# Mutating a minibinder against an (R)-specific enoyl-CoA hydratase

The target is an (R)-specific enoyl-CoA hydratase from Pseudomonadota, possibly just one domain of the protein. The binding site spans helices, strands and loops, mixing hydrophobic and polar side chains.

Target sequence: MTQPAILDQIAQTTLYWEDLTPGMTYSTSSRTITEADVAAFAALTGDFNKVHVDAEYAKGTIFGQRIAHGMLVAAFMAGLTSRSIPNQFFEGSLFSVLENRLKFPKPTFIGDTIRVDIEVTEQKPTSRPDRGIVSFLRKAVNQRGEVVAEMAATCLFKRRTQGEAQ

Starting binder, 81 residues: MEDKDSELAKVAYRLFRRYLKELKDFDFTEDERELVPRLLKKLFAGMAENHPDHDPEEVENSFDFFYQIALRRVERRRERE

Computed backbone of the complex, before any changes:
Amino acid sequence: MTQPAILDQIAQTTLYWEDLTPGMTYSTSSRTITEADVAAFAALTGDFNKVHVDAEYAKGTIFGQRIAHGMLVAAFMAGLTSRSIPNQFFEGSLFSVLENRLKFPKPTFIGDTIRVDIEVTEQKPTSRPDRGIVSFLRKAVNQRGEVVAEMAATCLFKRRTQGEAQ
Amino acid sequence: MEDKDSELAKVAYRLFRRYLKELKDFDFTEDERELVPRLLKKLFAGMAENHPDHDPEEVENSFDFFYQIALRRVERRRERE
């Protein structure tokens, strides 16, 4: 094989399990959470708990105002992650999400802006040679620098075929 | 508004030059040193084509990610030799 053809093969942009190693990091764009988002999420999911939708009720809570659903923030994390630049190059290799563990250390208020900071935390083989595990820690960070949600995701990824790995 | 594309190009160019300089300090062959910038150029072009509205910070963080991809691909190929 000629030297230029080998260089082109190595420079392929498709990302597989082998490419996603612990310690690698990336970030998403930002998104502001609006009142319309919270209302739409409530309508979509049926989660009309008063702390999310009743401004007068929310004044009496420990939050002092309405808060976004934790699950809305998690869903926005997934959306921002899916639109991230690196994800566009490895989403075709994703077999499935096996587990998401969620934490909500701080509330998210209407008007807050979040981005997601992502770290690859684990890459391990499975008994199946065509796939492997990649784990990510995703942190939603607001405009004040606070972590408002964490998502530890365990995912099953396709491994590079022999013809593509060369 | 139009200056945002210029600012993104400046950020990408600065990062690219920094990594090219770092690559000269690695014990890579000349061809291997060319692989990293070649991969980075292709990945950056793909980013610009597929994601034209990304902000400079997102692009910068993504560039670091792809730099690590390029380095690891060179290392893995050398291990398989």
């Amino acid at each position: 094989m000629t030297q230029p053809a080998i260089l082109d093969q190595i420079a392929q942009t498709t990302l597989y399990w082998e490419d996603l190693t612990p310690g690698m990091t990336y970030s998403t764009s930002s998104r502001t959470i609006t009142e319309a988002d919270v209302a739409a999420f409530a309508a979509l999911t049926g989660d009309f708990n008063k702390v999310h939708v009743d401004a007068e009720y929310a004044k009496g809570t420990i939050f002092g105002q309405r808060i976004a659903h934790g699950m809305l923030v998690a869903a926005f994390m997934a959306g921002l992650t899916s639109r991230s630049i690196p994800n566009q190059f490895f989403e075709g290799s994703l077999f499935s999400v096996l587990e998401n563990r969620l934490k909500f250390p701080k509330p998210t208020f209407i008007g807050d802006t979040i981005r997601v900071d992502i770290e690859v935390t684990e890459q391990k083989p499975t008994s199946r040679p065509d796939r492997g595990i990649v784990s990510f820690l995703r942190k939603a960070v607001n405009q004040r620098g606070e972590v408002v949600a964490e998502m530890a995701a365990t995912c099953l990824f396709k491994r590079r075929t022999q013809g593509e790995a060369q | 508004m139009e200056d945002k594309d210029s600012e993104l190009a400046k950020v990408a160019y600065r990062l690219f030059r920094r990594y090219l300089k770092e690559l000269k300090d690695f014990d890579f062959t000349e061809d291997e040193r060319e692989l990293v910038p070649r991969l980075l150029k292709k990945l950056f072009a793909g980013m610009a084509e597929n994601h034209p509205d990304h902000d400079p910070e997102e692009v910068e963080n993504s560039f670091d990610f792809f730099y690590q991809i390029a380095l690891r691909r060179v290392e893995r190929r050398r291990e398989r030799e």

All structures and binding outcomes here came from computation, and none from measurement. At each step a script mutated the incumbent, the best binder so far, and the variant was compared with it.

## Step 1: N61→T, F66→L, I69→V

The modelled interface improved, and all three mutations were kept. Binder T61 touched target Y26 as well as S27, hydrogen bonding to the latter's backbone. Binder L66 retained only target F89, giving up I85 and P86, while binder V69 lost target M24. These trimmed contacts do not readily explain the gain.

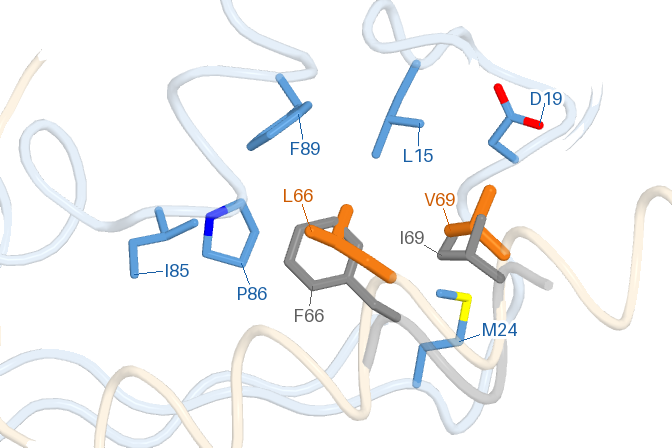
I69→V and F66→L near target L15, M24, I85 and F89, with old side chains gray, new ones orange and target residues blue. Each close-up shows one of several predicted models, with close polar atoms joined by dashes; the text goes by what most predictions agree on, which may be fewer bonds.

## Step 2: R73→H, V74→N

Predicted binding was weaker, so the incumbent stayed. Binder R73 had formed a salt bridge with target D19 and hydrogen bonds to the target backbone, while binder V74 had rested on target I10. Neither replacement held a steady contact, and the pose shifted.

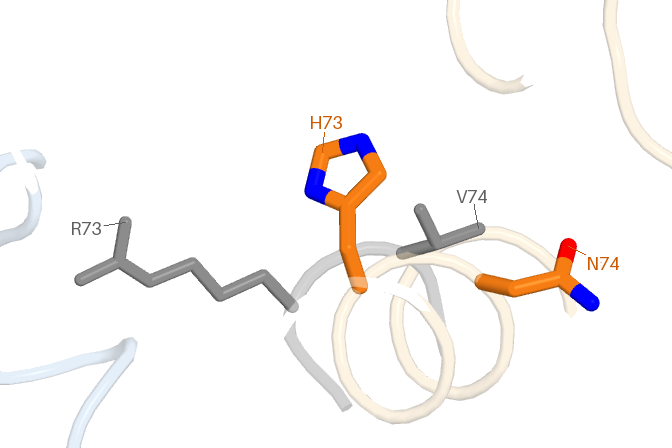
R73→H and V74→N, with the old binder laid onto the new pose and no target residue near enough to draw.

## Step 3: L43→G, G46→I

This pair outperformed in silico and was carried forward. Binder position 43 largely let go of target I85, but I46 lay against target Q88 and F89, where glycine had offered almost nothing. Binder L39 and K42 also reached target F89. Relocating hydrophobic bulk probably covered that ring better.

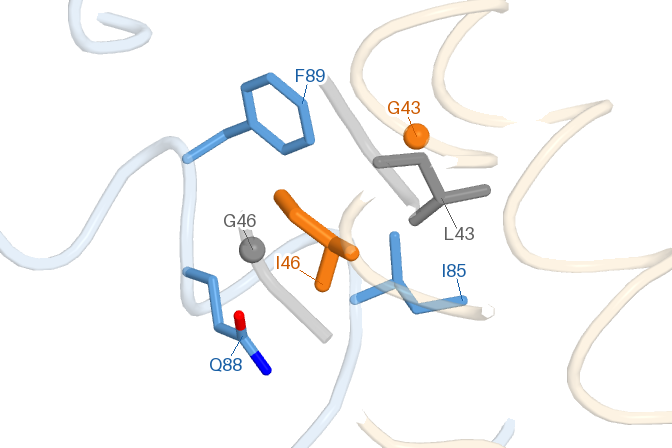
G46→I and L43→G beside target I85, Q88 and F89.

## Step 4: E34→P, H54→V, V69→I

A large predicted loss ruled this variant out. Binder I69 regained target M24, but V54 lost the histidine's contact with target I85. Binder P34 made no steady contact, though proline may have strained its helix.

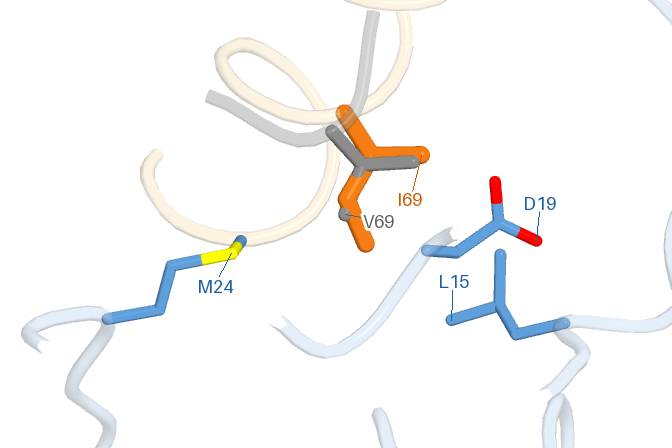
V69→I beside target L15, D19 and M24.

## Step 5: D31→L, E34→M, D53→E, V69→L

The variant underperformed badly in silico and was dropped. Binder D53 had made a backbone hydrogen bond to target S29, and binder V69 had touched target L15 and D19. The new complex could not be modelled reliably, leaving the cause unknown.

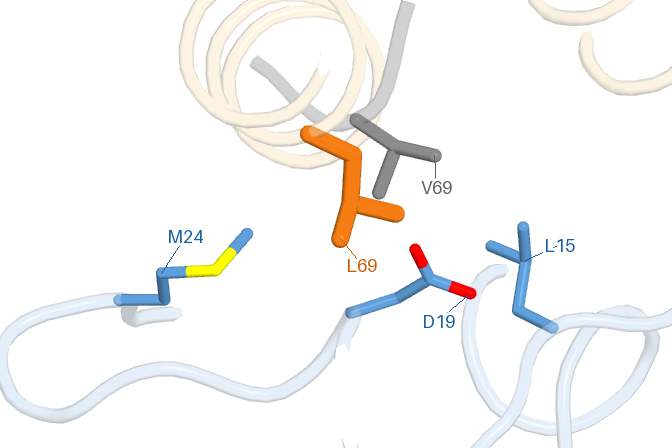
V69→L near target L15, D19 and M24.

## Step 6: E34→A, D53→W, H54→Y

The modelled interaction got stronger, giving a new incumbent. Binder W53 kept the backbone bond to target S29 and added packing against target L80 and R83. Binder Y54 still touched target I85 and now hydrogen bonded to the target's R83 backbone. Large aromatics plausibly suited this patch by combining broad surfaces with polar groups. Binder A34 had no steady partner.

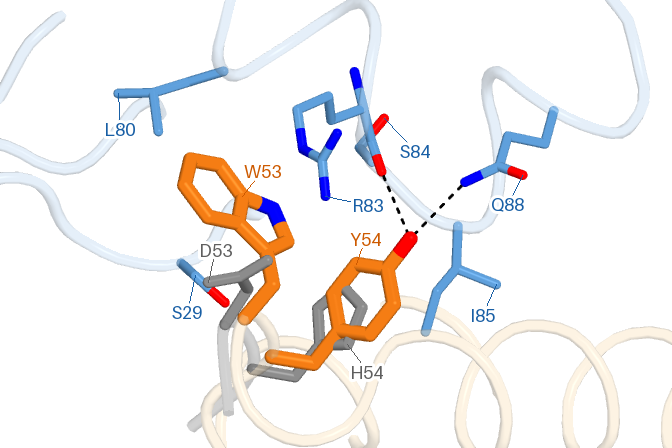
H54→Y and D53→W among target S29, L80, R83 and I85.

## Step 7: A9→I, R73→Q

Predicted binding was essentially unchanged, and the incumbent remained. Binder Q73 replaced the salt bridge to target D19 with a hydrogen bond and removed a positive charge near target R160, effects that may have cancelled. Binder position 9 stayed off the interface.

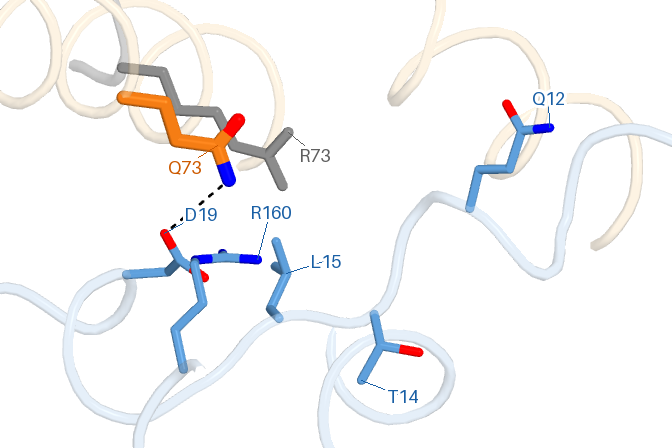
R73→Q near target D19 and R160.

## Step 8: W53→F, Y54→V, V59→F

The modelled interface deteriorated sharply, and the mutations were discarded. Binder F53 lost the tryptophan's packing on target L80 and R83, while binder V54 lost the bond to the target's R83 backbone and only grazed I85. Binder F59 found no steady partner. The smaller residues at 53 and 54 apparently fell short.

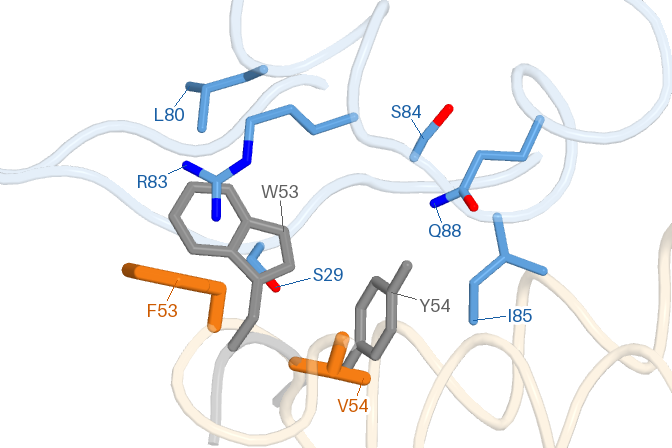
Y54→V and W53→F near target L80, R83 and I85.

## Step 9: R38→S, V59→I, T61→H, F65→V

These mutations brought a large predicted loss and were rejected. Binder F65 had covered target L20, M24, Y26 and P86, a hydrophobic patch valine would probably underfill. Binder R38 and T61 had both supplied hydrogen bonds. With no trustworthy pose, blame could not be assigned.

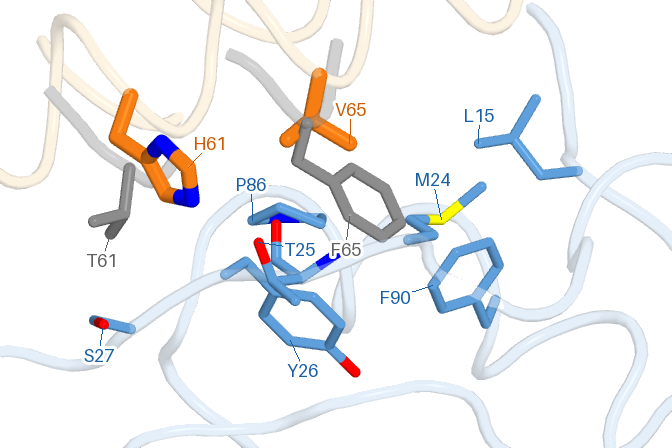
F65→V and T61→H near target M24, Y26, S27 and P86.

## Step 10: L39→M, R73→Q

Predicted binding weakened, so the incumbent held. Binder M39 kept target F89 but traded T13 for L15, and binder Q73 again hydrogen bonded to target D19. Because the glutamine had appeared in a neutral variant in step 7, methionine was the likelier culprit.

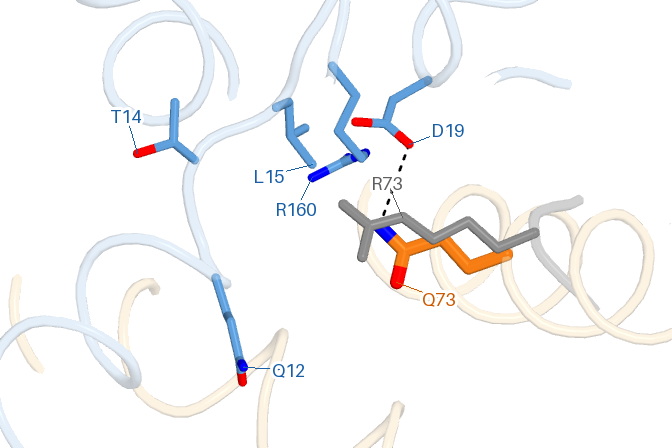
R73→Q beside target L15, D19 and R160.

## Step 11: A45→L, E57→H, E58→S, R73→Q

The result was a predicted gain, and all four mutations were adopted. Binder H57 hydrogen bonded to target S27, whereas the glutamate had lacked a steady partner. Binder S58 stayed against target T28 and S29 but gave up its predecessor's hydrogen bonds. Binder Q73 bonded to target D19, and binder L45 made no steady contact. No single mutation could be credited.

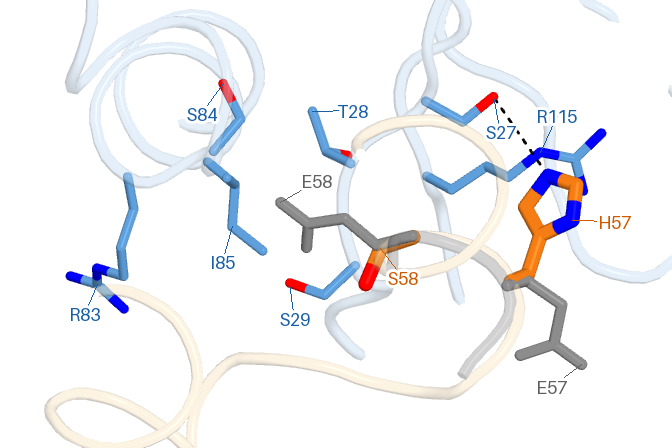
E58→S and E57→H near target S27, T28 and S29.

## Step 12: I46→H, S58→N, Q73→Y

The modelled interaction got much weaker, and the variant was set aside. Binder H46 kept target Q88 but lost hydrophobic I85 and F89. Binder Y73 exchanged the bond to target D19 for packing on target L7 and I10. A new bond from binder N58 to the target's T28 backbone apparently could not compensate.

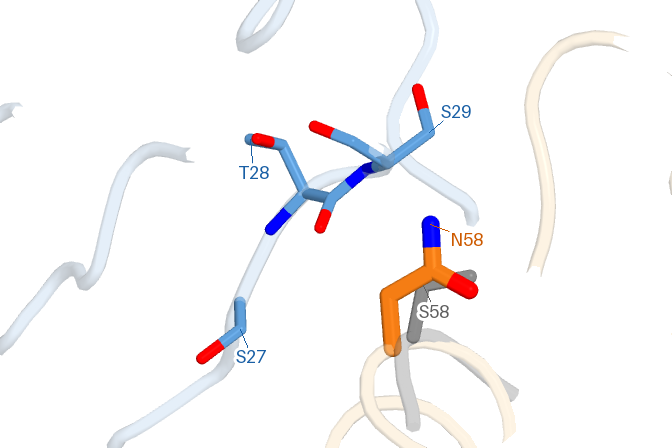
S58→N beside target S27, T28 and S29.

## Step 13: Q68→V, R77→H, R80→L

This trio underperformed heavily in silico and was not kept. Binder Q68 and R77 had merely brushed the target, and binder R80 had made no steady contact. The variant's pose was uncertain, and the old contacts do not explain the loss.

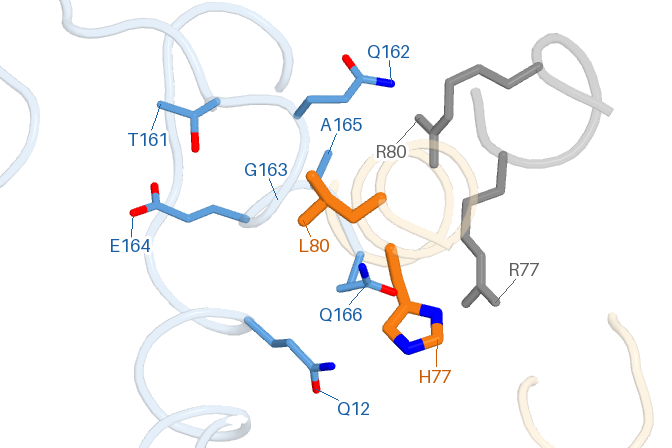
R77→H and R80→L near target Q12 and T161 to Q166, with the variant laid onto the earlier design's pose.

## Step 14: I46→Y, R76→A, R80→K

The modelled interface deteriorated, leaving the incumbent in place. Binder Y46 hydrogen bonded to target Q88 but, like histidine, lost I85 and F89, suggesting that an aliphatic side chain fitted better. Binder A76 also lost target E18, and binder K80 scarcely reached the target.

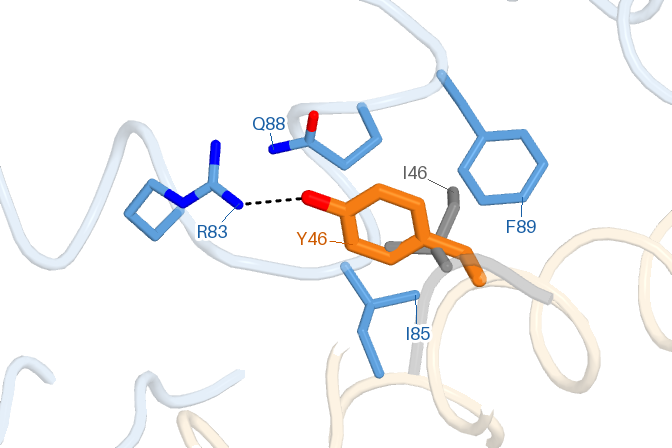
I46→Y beside target I85, Q88 and F89.

## Step 15: F65→Y, V69→A, Q73→L

A predicted loss followed, and the mutations were dropped. Binder Y65 preserved the ring's contacts with target M24, Y26 and P86. Binder A69, however, only skimmed target L15 and M24, and binder L73 could not hydrogen bond to target D19, making these two the likelier causes.

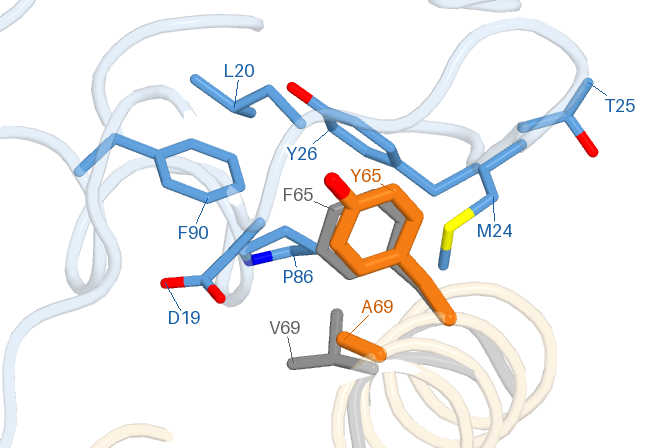
F65→Y and V69→A near target D19, M24, Y26 and P86.

## Step 16: I46→V, M47→R, Y54→R

Predicted binding was far weaker, and the incumbent stood. The mutations shortened binder I46 and put charges at binder positions 47 and 54, all beside hydrophobic target I85. That may have been unfavorable, but no dependable pose emerged to check it.

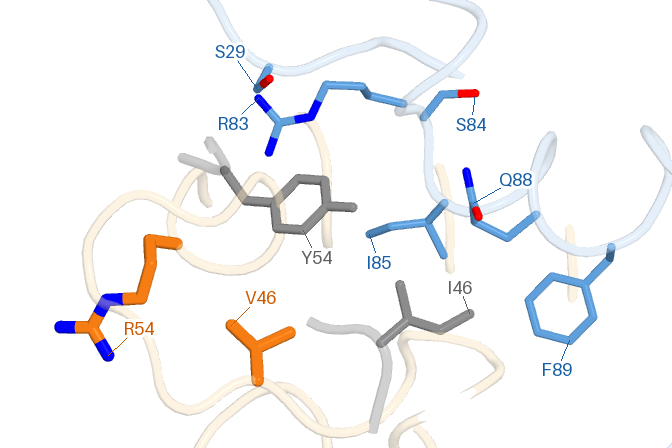
Y54→R and I46→V near target R83, I85 and F89.

## Step 17: Y54→K, Q68→K

The pair underperformed in silico and was rejected. Binder K54 lost the tyrosine's bond to the target's R83 backbone and its packing on target S84 and I85. Binder position 68 only brushed target M24 either way, pointing to the missing tyrosine as the probable cause.

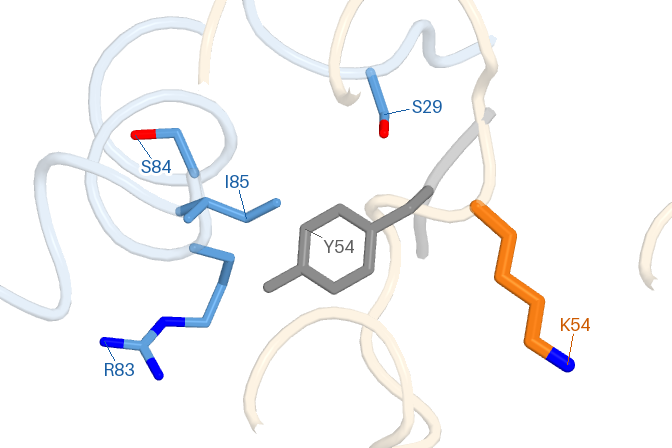
Y54→K near target S29, R83, S84 and I85.

## Step 18: H57→Y, T61→Y, R76→N

The predicted loss was large, and the incumbent was retained. Binder Y57 lay against target S27 and R115, and binder Y61 against target Y26, but both hydrogen bonds to target S27 vanished. Binder N76 hardly reached target E18. Extra bulk seemingly could not replace the polar contacts.

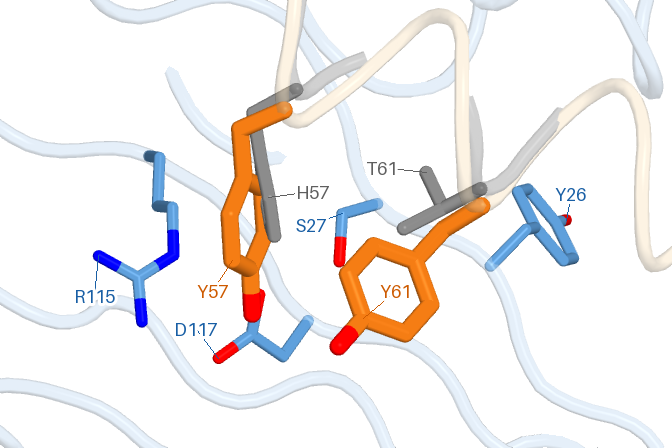
T61→Y and H57→Y near target Y26, S27 and R115.

## The final design

The best design arose in step 11 and also carried the mutations from steps 1, 3 and 6. Its interface was confidently modelled, and its predicted binding was far stronger than the starting binder's.

Final sequence: MEDKDSELAKVAYRLFRRYLKELKDFDFTEDERALVPRLLKKGFLIMAENHPWYDPHSVETSFDFLYQVALRQVERRRERE

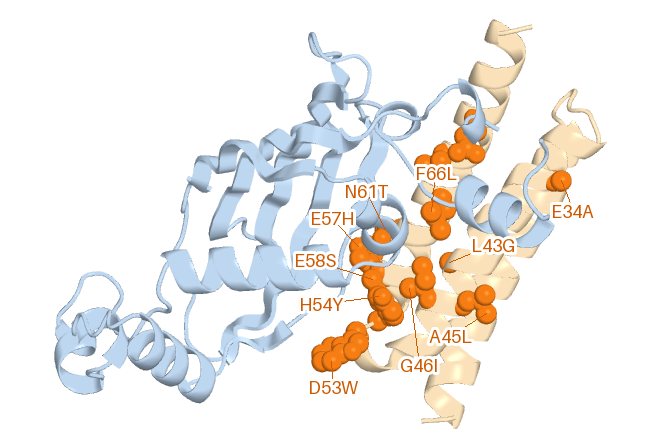
The final complex, with the target pale blue, the binder pale orange and side chains that differ from the start as orange spheres.

## What this target wants from a binder

The predictions favored hydrophobic cover for two patches. Around target I85 and F89, this came from aliphatic binder residues L39, I46 and L66. Across target L15, M24, Y26 and P86, it came from an aromatic at binder position 65 and valine at 69. Large aromatics were favored at binder positions 53 and 54, with tryptophan against target R83 and tyrosine bonding to that residue's backbone.

At the polar edges, the models favored binder H57 and T61 hydrogen bonding to target S27, a small serine at 58, and a hydrogen-bond donor at 73, glutamine or arginine, facing target D19. Binder R76 lay against target E18.

The predictions argued against valine or positive charge at binder position 54, polar rings at 46, bulky rings at 61, and losing the contact with target D19. Since mutations always came in groups, each of these preferences remains an inference.